Engineer: The target is a type II toxin-antitoxin system PemK/MazF family toxin from Bacteroidota.

Target sequence: MIQFKFGDVVLLNFPFSDGTNFKKRPALIINDFNDGDILVCRITSQKHFDKYDIIVENWAKFGLLIPSSIRVHKLATLDKKLFYKKLGSIDFEIEKQVKSLVSQLTDN

Our starting design, a 94-residue minibinder: MLTEDDLLDFLAELLYYTIYSDELQEEAVKKYEEFAEKNWKDIKKNLKKLPKDVKKRIKADVRRAIKKVKKRKGPYDPEIEKLLKRLLKVLEEA

Predicted complex (target, then binder):
Amino acid sequence: MIQFKFGDVVLLNFPFSDGTNFKKRPALIINDFNDGDILVCRITSQKHFDKYDIIVENWAKFGLLIPSSIRVHKLATLDKKLFYKKLGSIDFEIEKQVKSLVSQLTDN
Amino acid sequence: MLTEDDLLDFLAELLYYTIYSDELQEEAVKKYEEFAEKNWKDIKKNLKKLPKDVKKRIKADVRRAIKKVKKRKGPYDPEIEKLLKRLLKVLEEA
């Protein structure tokens, strides 16, 4: 069983709505609890300027193909079987930003 | 009317699918072709508006996708190759 680490940028396989094929979308690994699931947050090409959005300036460095942002508050627990391929890893500066934002998720 | 965000979503889905799939499927290819045909004027317009560094990176990834298509040679790869070449031509002209 593959173990993922915080900061892994991965490509996930999602079925199309008709179930006949798969679309591939990137996500950021937050953690792997070794229970068959992975905790991720969304990576999107849509522009968002919320407090919890990180604009990825060097997206190509991390294996992303299009200008992208990390939406740290858009968390999901997903089946590890959706994993398709590792694209890369975020760098230390983005790791610090993600960790800081995660620590703030329960603040009011 | 197709926005810049819609263009980037389309490009992301097309490129990740084309580069990383083992085989392309007819229904997925039809969806990309139909989207591109319906929105072609807006796709060209928004591609030309992208910042130069962004266009350079997208151009490289489109070329990578074309190489993958030519190597894979599946039954639906020729259709995606045509679309990728149309996109590349617009990116090279801008």

How does it sit?

Analyst: Mostly along its first helix. Binder E4, D5 and D9 meet the target's S45–K47 loop, while L8, L11 and A12 rest on target I66. Binder Y16 and Y20 lie against the strands around target L11 and K24, and the third helix reaches target W59 and L65–P67. Every structure and binding change here is computed, not measured.

Engineer: Y16->V in the binder: good idea or bad idea for binding?

Analyst: Bad idea; predicted binding drops sharply. The first-helix tyrosine packs against target L11, K24, P26 and L65 and hydrogen-bonds to L65's backbone. Valine is probably too short to span that surface, and the variant cannot be placed reliably.

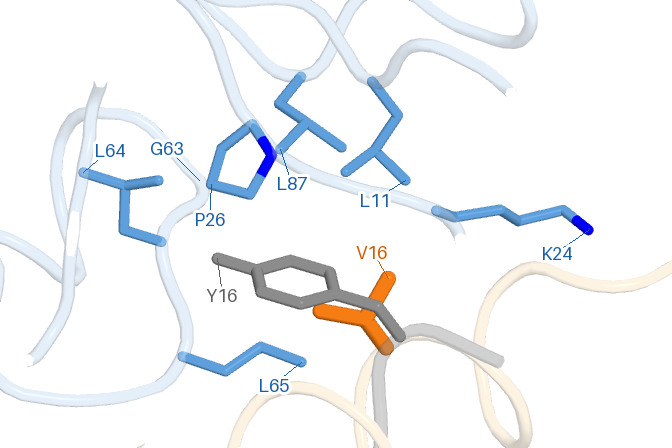
Y16->V near target L11, P26 and L65, with the old side chain gray, the new one orange and target residues blue. Only one of the repeated predictions is pictured each time, with dashes for its possible hydrogen bonds; only those that persist from model to model count as bonds in the text.

Engineer: Suppose S21->N were introduced. What would happen?

Analyst: Probably little change in binding. This loop serine only grazes target K24 and Y84. Asparagine hydrogen-bonds to K24, with no evident benefit.

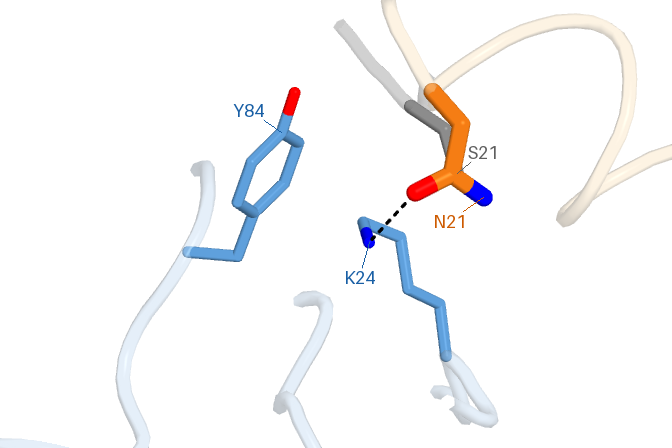
S21->N beside target K24 and Y84.

Engineer: Tighter or looser after Y16->M?

Analyst: Much looser, by prediction. Methionine touches target L64 and L65 but gives up L11, K24, P26 and the backbone hydrogen bond. Taken with valine, this suggests that hydrophobicity alone cannot replace tyrosine's broad ring and hydroxyl.

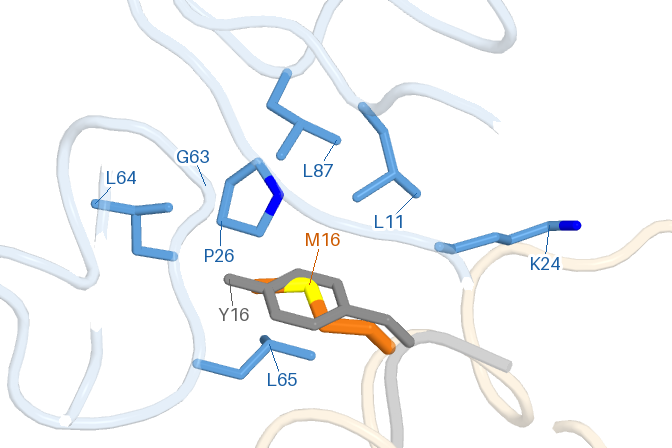
Y16->M among target L11, P26, L64 and L65.

Engineer: In the model, does Q25->N tighten or loosen the complex?

Analyst: Neither; it is about unchanged. The loop glutamine rests on target N21, which the shorter asparagine scarcely reaches, so that contact seems dispensable.

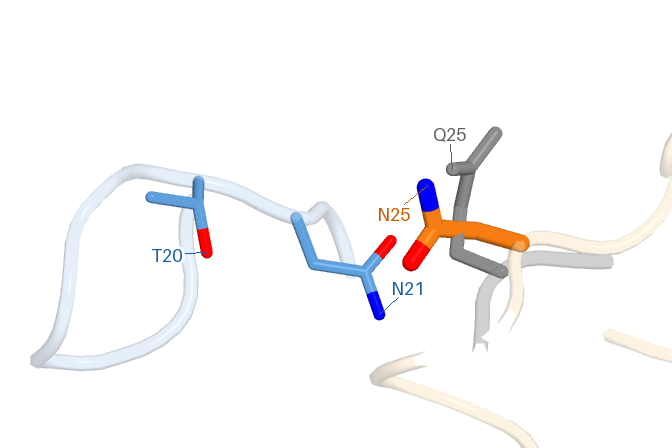
Q25->N near target T20 and N21.

Engineer: Will L15->R let the binder engage more strongly?

Analyst: No, less strongly, the prediction says. Both side chains merely brush target L65 and I66, but binder L11 loses I66 and binder D5 loses its hydrogen bond to K47's backbone. A charge beside this hydrophobic patch may unsettle the first helix.

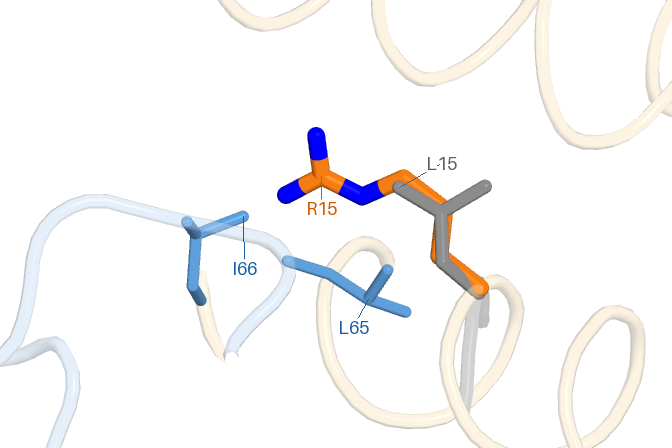
L15->R beside target L65 and I66.

Engineer: Summarise the binding consequence of Y20->Q.

Analyst: Greatly reduced predicted binding. This first-helix tyrosine lies against target L11, K24, Y84, K85 and L87, with its backbone hydrogen-bonded to Y84. Glutamine yields no dependable binding arrangement, plausibly because it lacks the ring's packing surface.

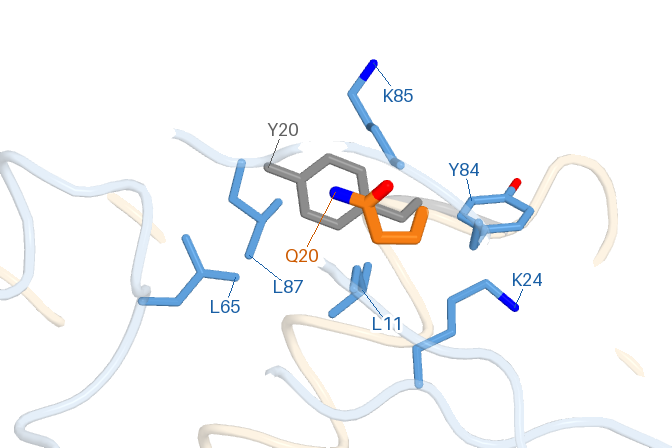
Y20->Q laid onto the earlier design's pose, near target L11, Y84, K85 and L87.

Engineer: Is Y17->E a good idea or a bad one?

Analyst: Good idea; predicted affinity rises. The first-helix tyrosine packs against and hydrogen-bonds to target N21. Glutamate instead lies along target K24 and forms a salt bridge, while binder L15, Y16 and Y20 gain packing on target L64 or L65. Either change could contribute. This design becomes the parent sequence.

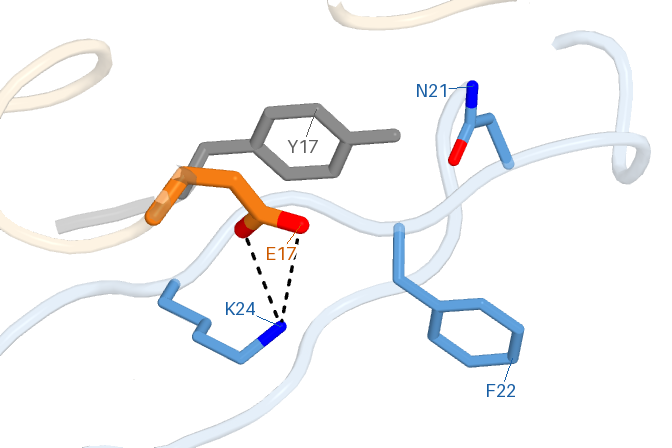
Y17->E near target N21, F22 and K24.

Engineer: What would happen if D61->N were added?

Analyst: Binding would likely improve. In the third helix, aspartate simply rests on target L65. Asparagine keeps that contact and hydrogen-bonds to L65's backbone, and binder E17 gains a bond to K24's backbone. A neutral amide that can donate a hydrogen bond probably suits this hydrophobic loop better than a charge. The parent sequence now carries Y17->E and D61->N.

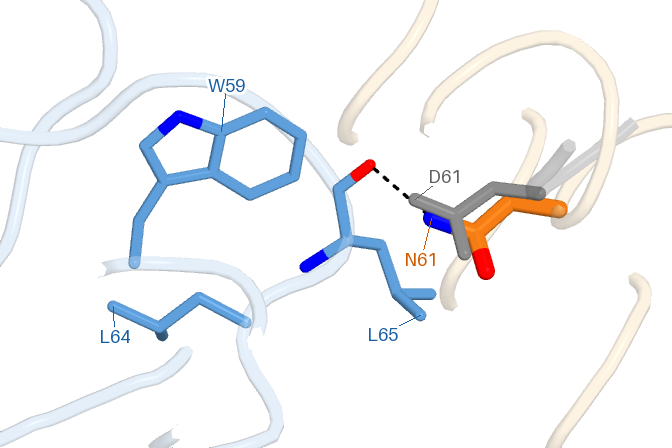
D61->N near target W59, L64 and L65.

Engineer: Tighter or looser with E13->D?

Analyst: Neither, really, in the prediction. The first-helix glutamate hardly reaches target K23. Aspartate packs there and forms a salt bridge with target R25, but binder E17 loses its bond to K24's backbone, which may offset the gain.

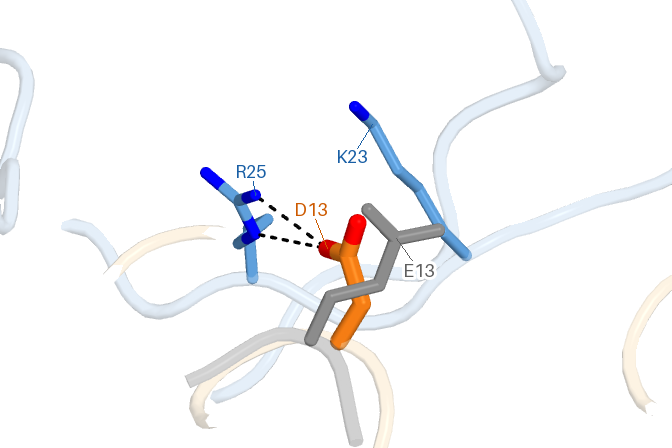
E13->D beside target K23 and R25.

Engineer: Does S21->L tighten or loosen the modelled complex?

Analyst: It loosens it. In the current parent sequence, serine hydrogen-bonds to target K24. Leucine can only pack there, and binder E17's bond to K24's backbone also goes. Since asparagine is tolerated in the starting design, this loop position seems to prefer a polar residue.

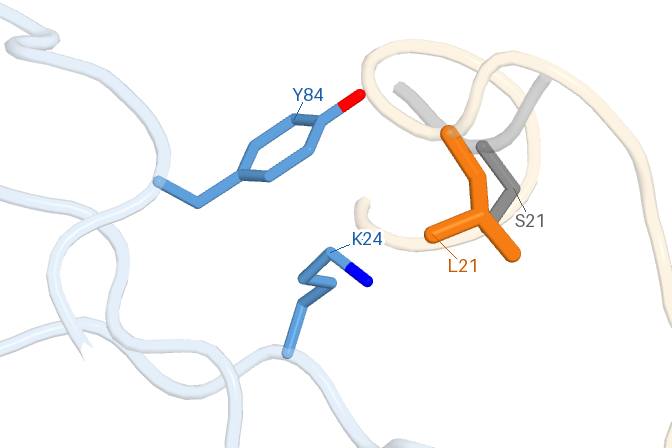
S21->L beside target K24 and Y84.

Engineer: Will N61->M make the binder engage more strongly?

Analyst: No, far less strongly, as modelled. Methionine still touches target L65 but loses the backbone hydrogen bond, and binder V54 slips off target P67. Aspartate lacks that bond too, so the longer side chain may also disturb how the third helix sits.

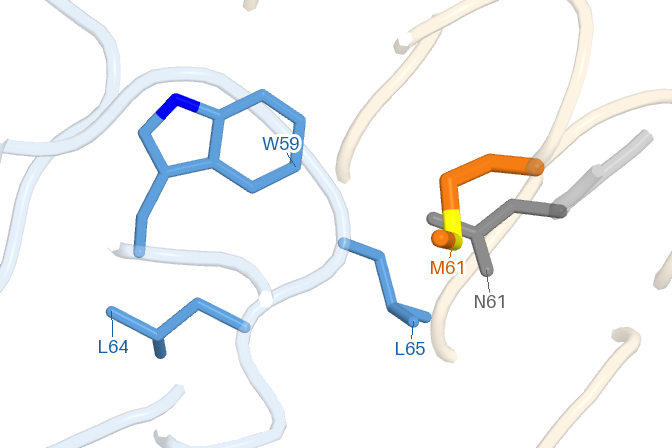
N61->M near target W59, L64 and L65.

Engineer: Sum up the consequence of D9->E.

Analyst: Essentially unaltered predicted binding. The first-helix aspartate hydrogen-bonds to target S45 and Q46. The longer glutamate keeps S45 and exchanges Q46 for a salt bridge with target R25, apparently an even trade.

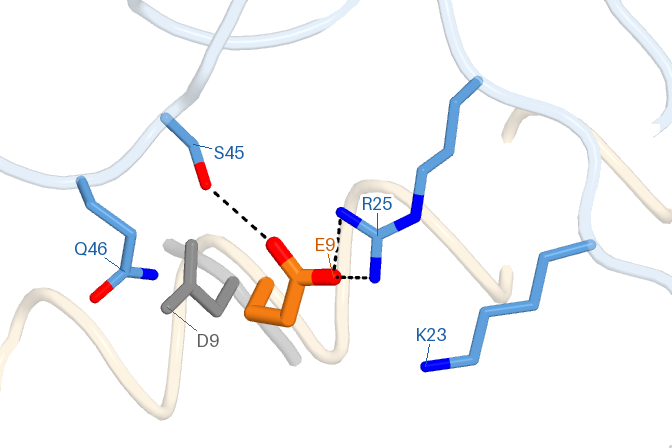
D9->E near target R25, S45 and Q46.

Engineer: D22->E: good idea or bad?

Analyst: Neither, really. Predicted binding holds steady. Both acids only skim target Y84 from the binder's loop, so the substitution has little to alter.

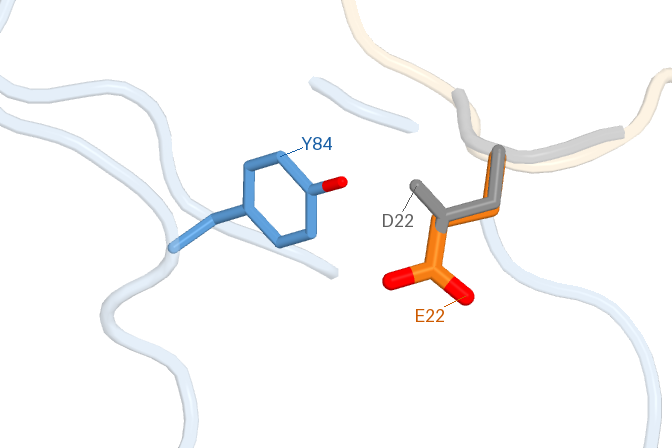
D22->E beside target Y84.

Engineer: Suppose we had R57->Q. What then?

Analyst: Probably much the same binding. Arginine and glutamine both pack against target W59 and A60 from the third helix, so the positive charge appears unnecessary.

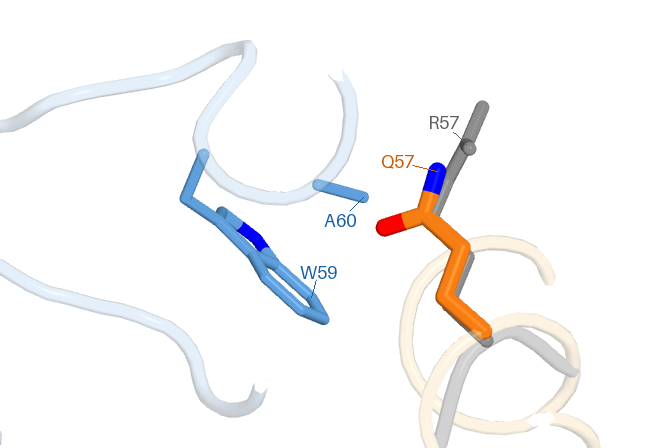
R57->Q beside target W59 and A60.

Engineer: Tighter or looser after E17->L?

Analyst: Neither, by prediction. Leucine just grazes target F22 and K24, giving up glutamate's salt bridge and backbone hydrogen bond, and binder S21 lets go of K24 as well. Binder E13 gains a salt bridge with target R25, which may compensate.

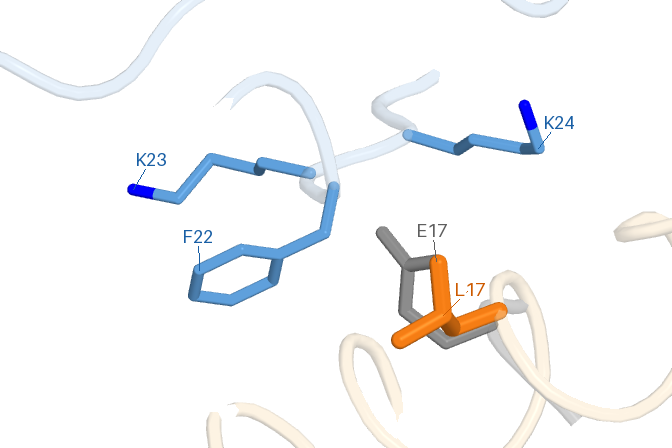
E17->L near target F22, K23 and K24.

Engineer: In the model, does binder L11->Q tighten or loosen the complex?

Analyst: It loosens it. This first-helix leucine packs against target I66, whereas glutamine finds no lasting partner. A polar amide is probably a poor match for that hydrophobic side chain.

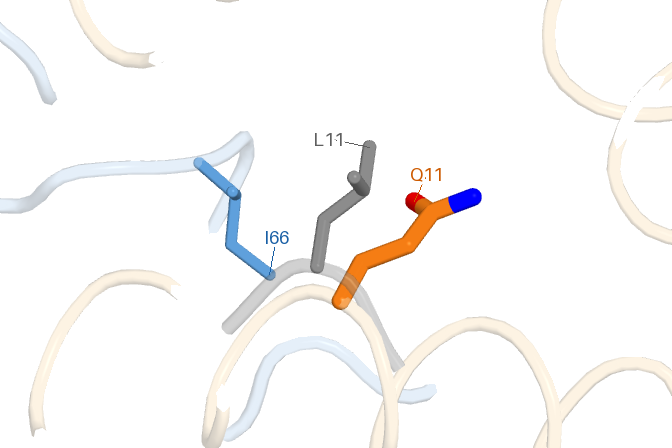
Binder L11->Q beside target I66.

Engineer: Will Y20->Q let the current parent sequence engage more strongly?

Analyst: No, it is expected to engage less strongly. This time the variant can be placed: glutamine touches target L11 and hydrogen-bonds with Y84 and K85, but loses tyrosine's packing on K85 and L87. The added polar bonds apparently cannot replace the ring.

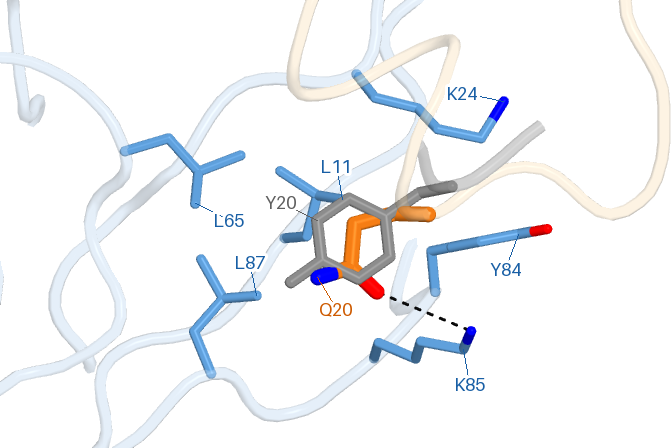
Y20->Q near target L11, Y84, K85 and L87.

Engineer: Summarise the consequence of E17->Y.

Analyst: Roughly unaltered predicted binding. The restored tyrosine gives up glutamate's hold on target K24 and only brushes N21 and F22, while binder E13 again pairs with target R25. The contacts don't fully explain why glutamate helps in the starting design yet is replaceable once N61 is present.

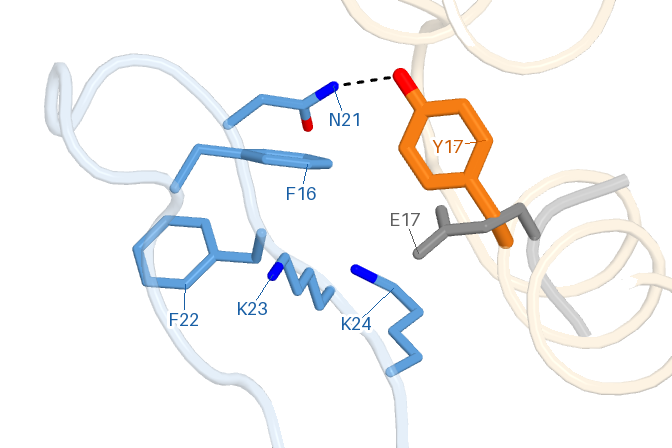
E17->Y near target N21, F22 and K24.

Engineer: Which design comes out best overall?

Analyst: The one carrying Y17->E and D61->N. It is predicted to bind far better than the start, with a confidently modelled interface.

Final sequence: MLTEDDLLDFLAELLYETIYSDELQEEAVKKYEEFAEKNWKDIKKNLKKLPKDVKKRIKANVRRAIKKVKKRKGPYDPEIEKLLKRLLKVLEEA

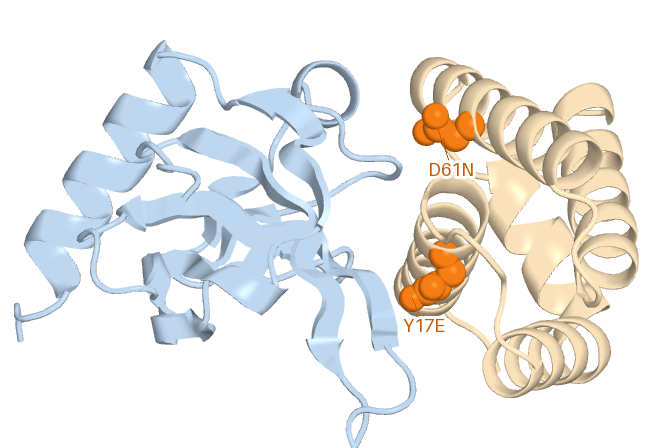
The whole final complex, with the target pale blue, the binder pale orange and the substituted side chains as orange spheres.

Engineer: So what does this target want from a binder?

Analyst: The predictions favor tyrosines at binder positions 16 and 20, covering target L11, P26, L65, K85 and L87, and leucines at 11 and 15 beside target I66. At binder position 61 they favor asparagine, which hydrogen-bonds to target L65's backbone. Near target K24, they prefer a small polar residue at 21, while glutamate at 17 helps initially but is replaceable alongside N61. Binder positions 9, 13, 22, 25 and 57 tolerate the modest substitutions tried, and extra salt bridges bring no automatic gain. The predictions argue against giving up either aromatic ring, putting polar or charged side chains beside target I66, and placing longer hydrophobic ones at binder positions 21 or 61.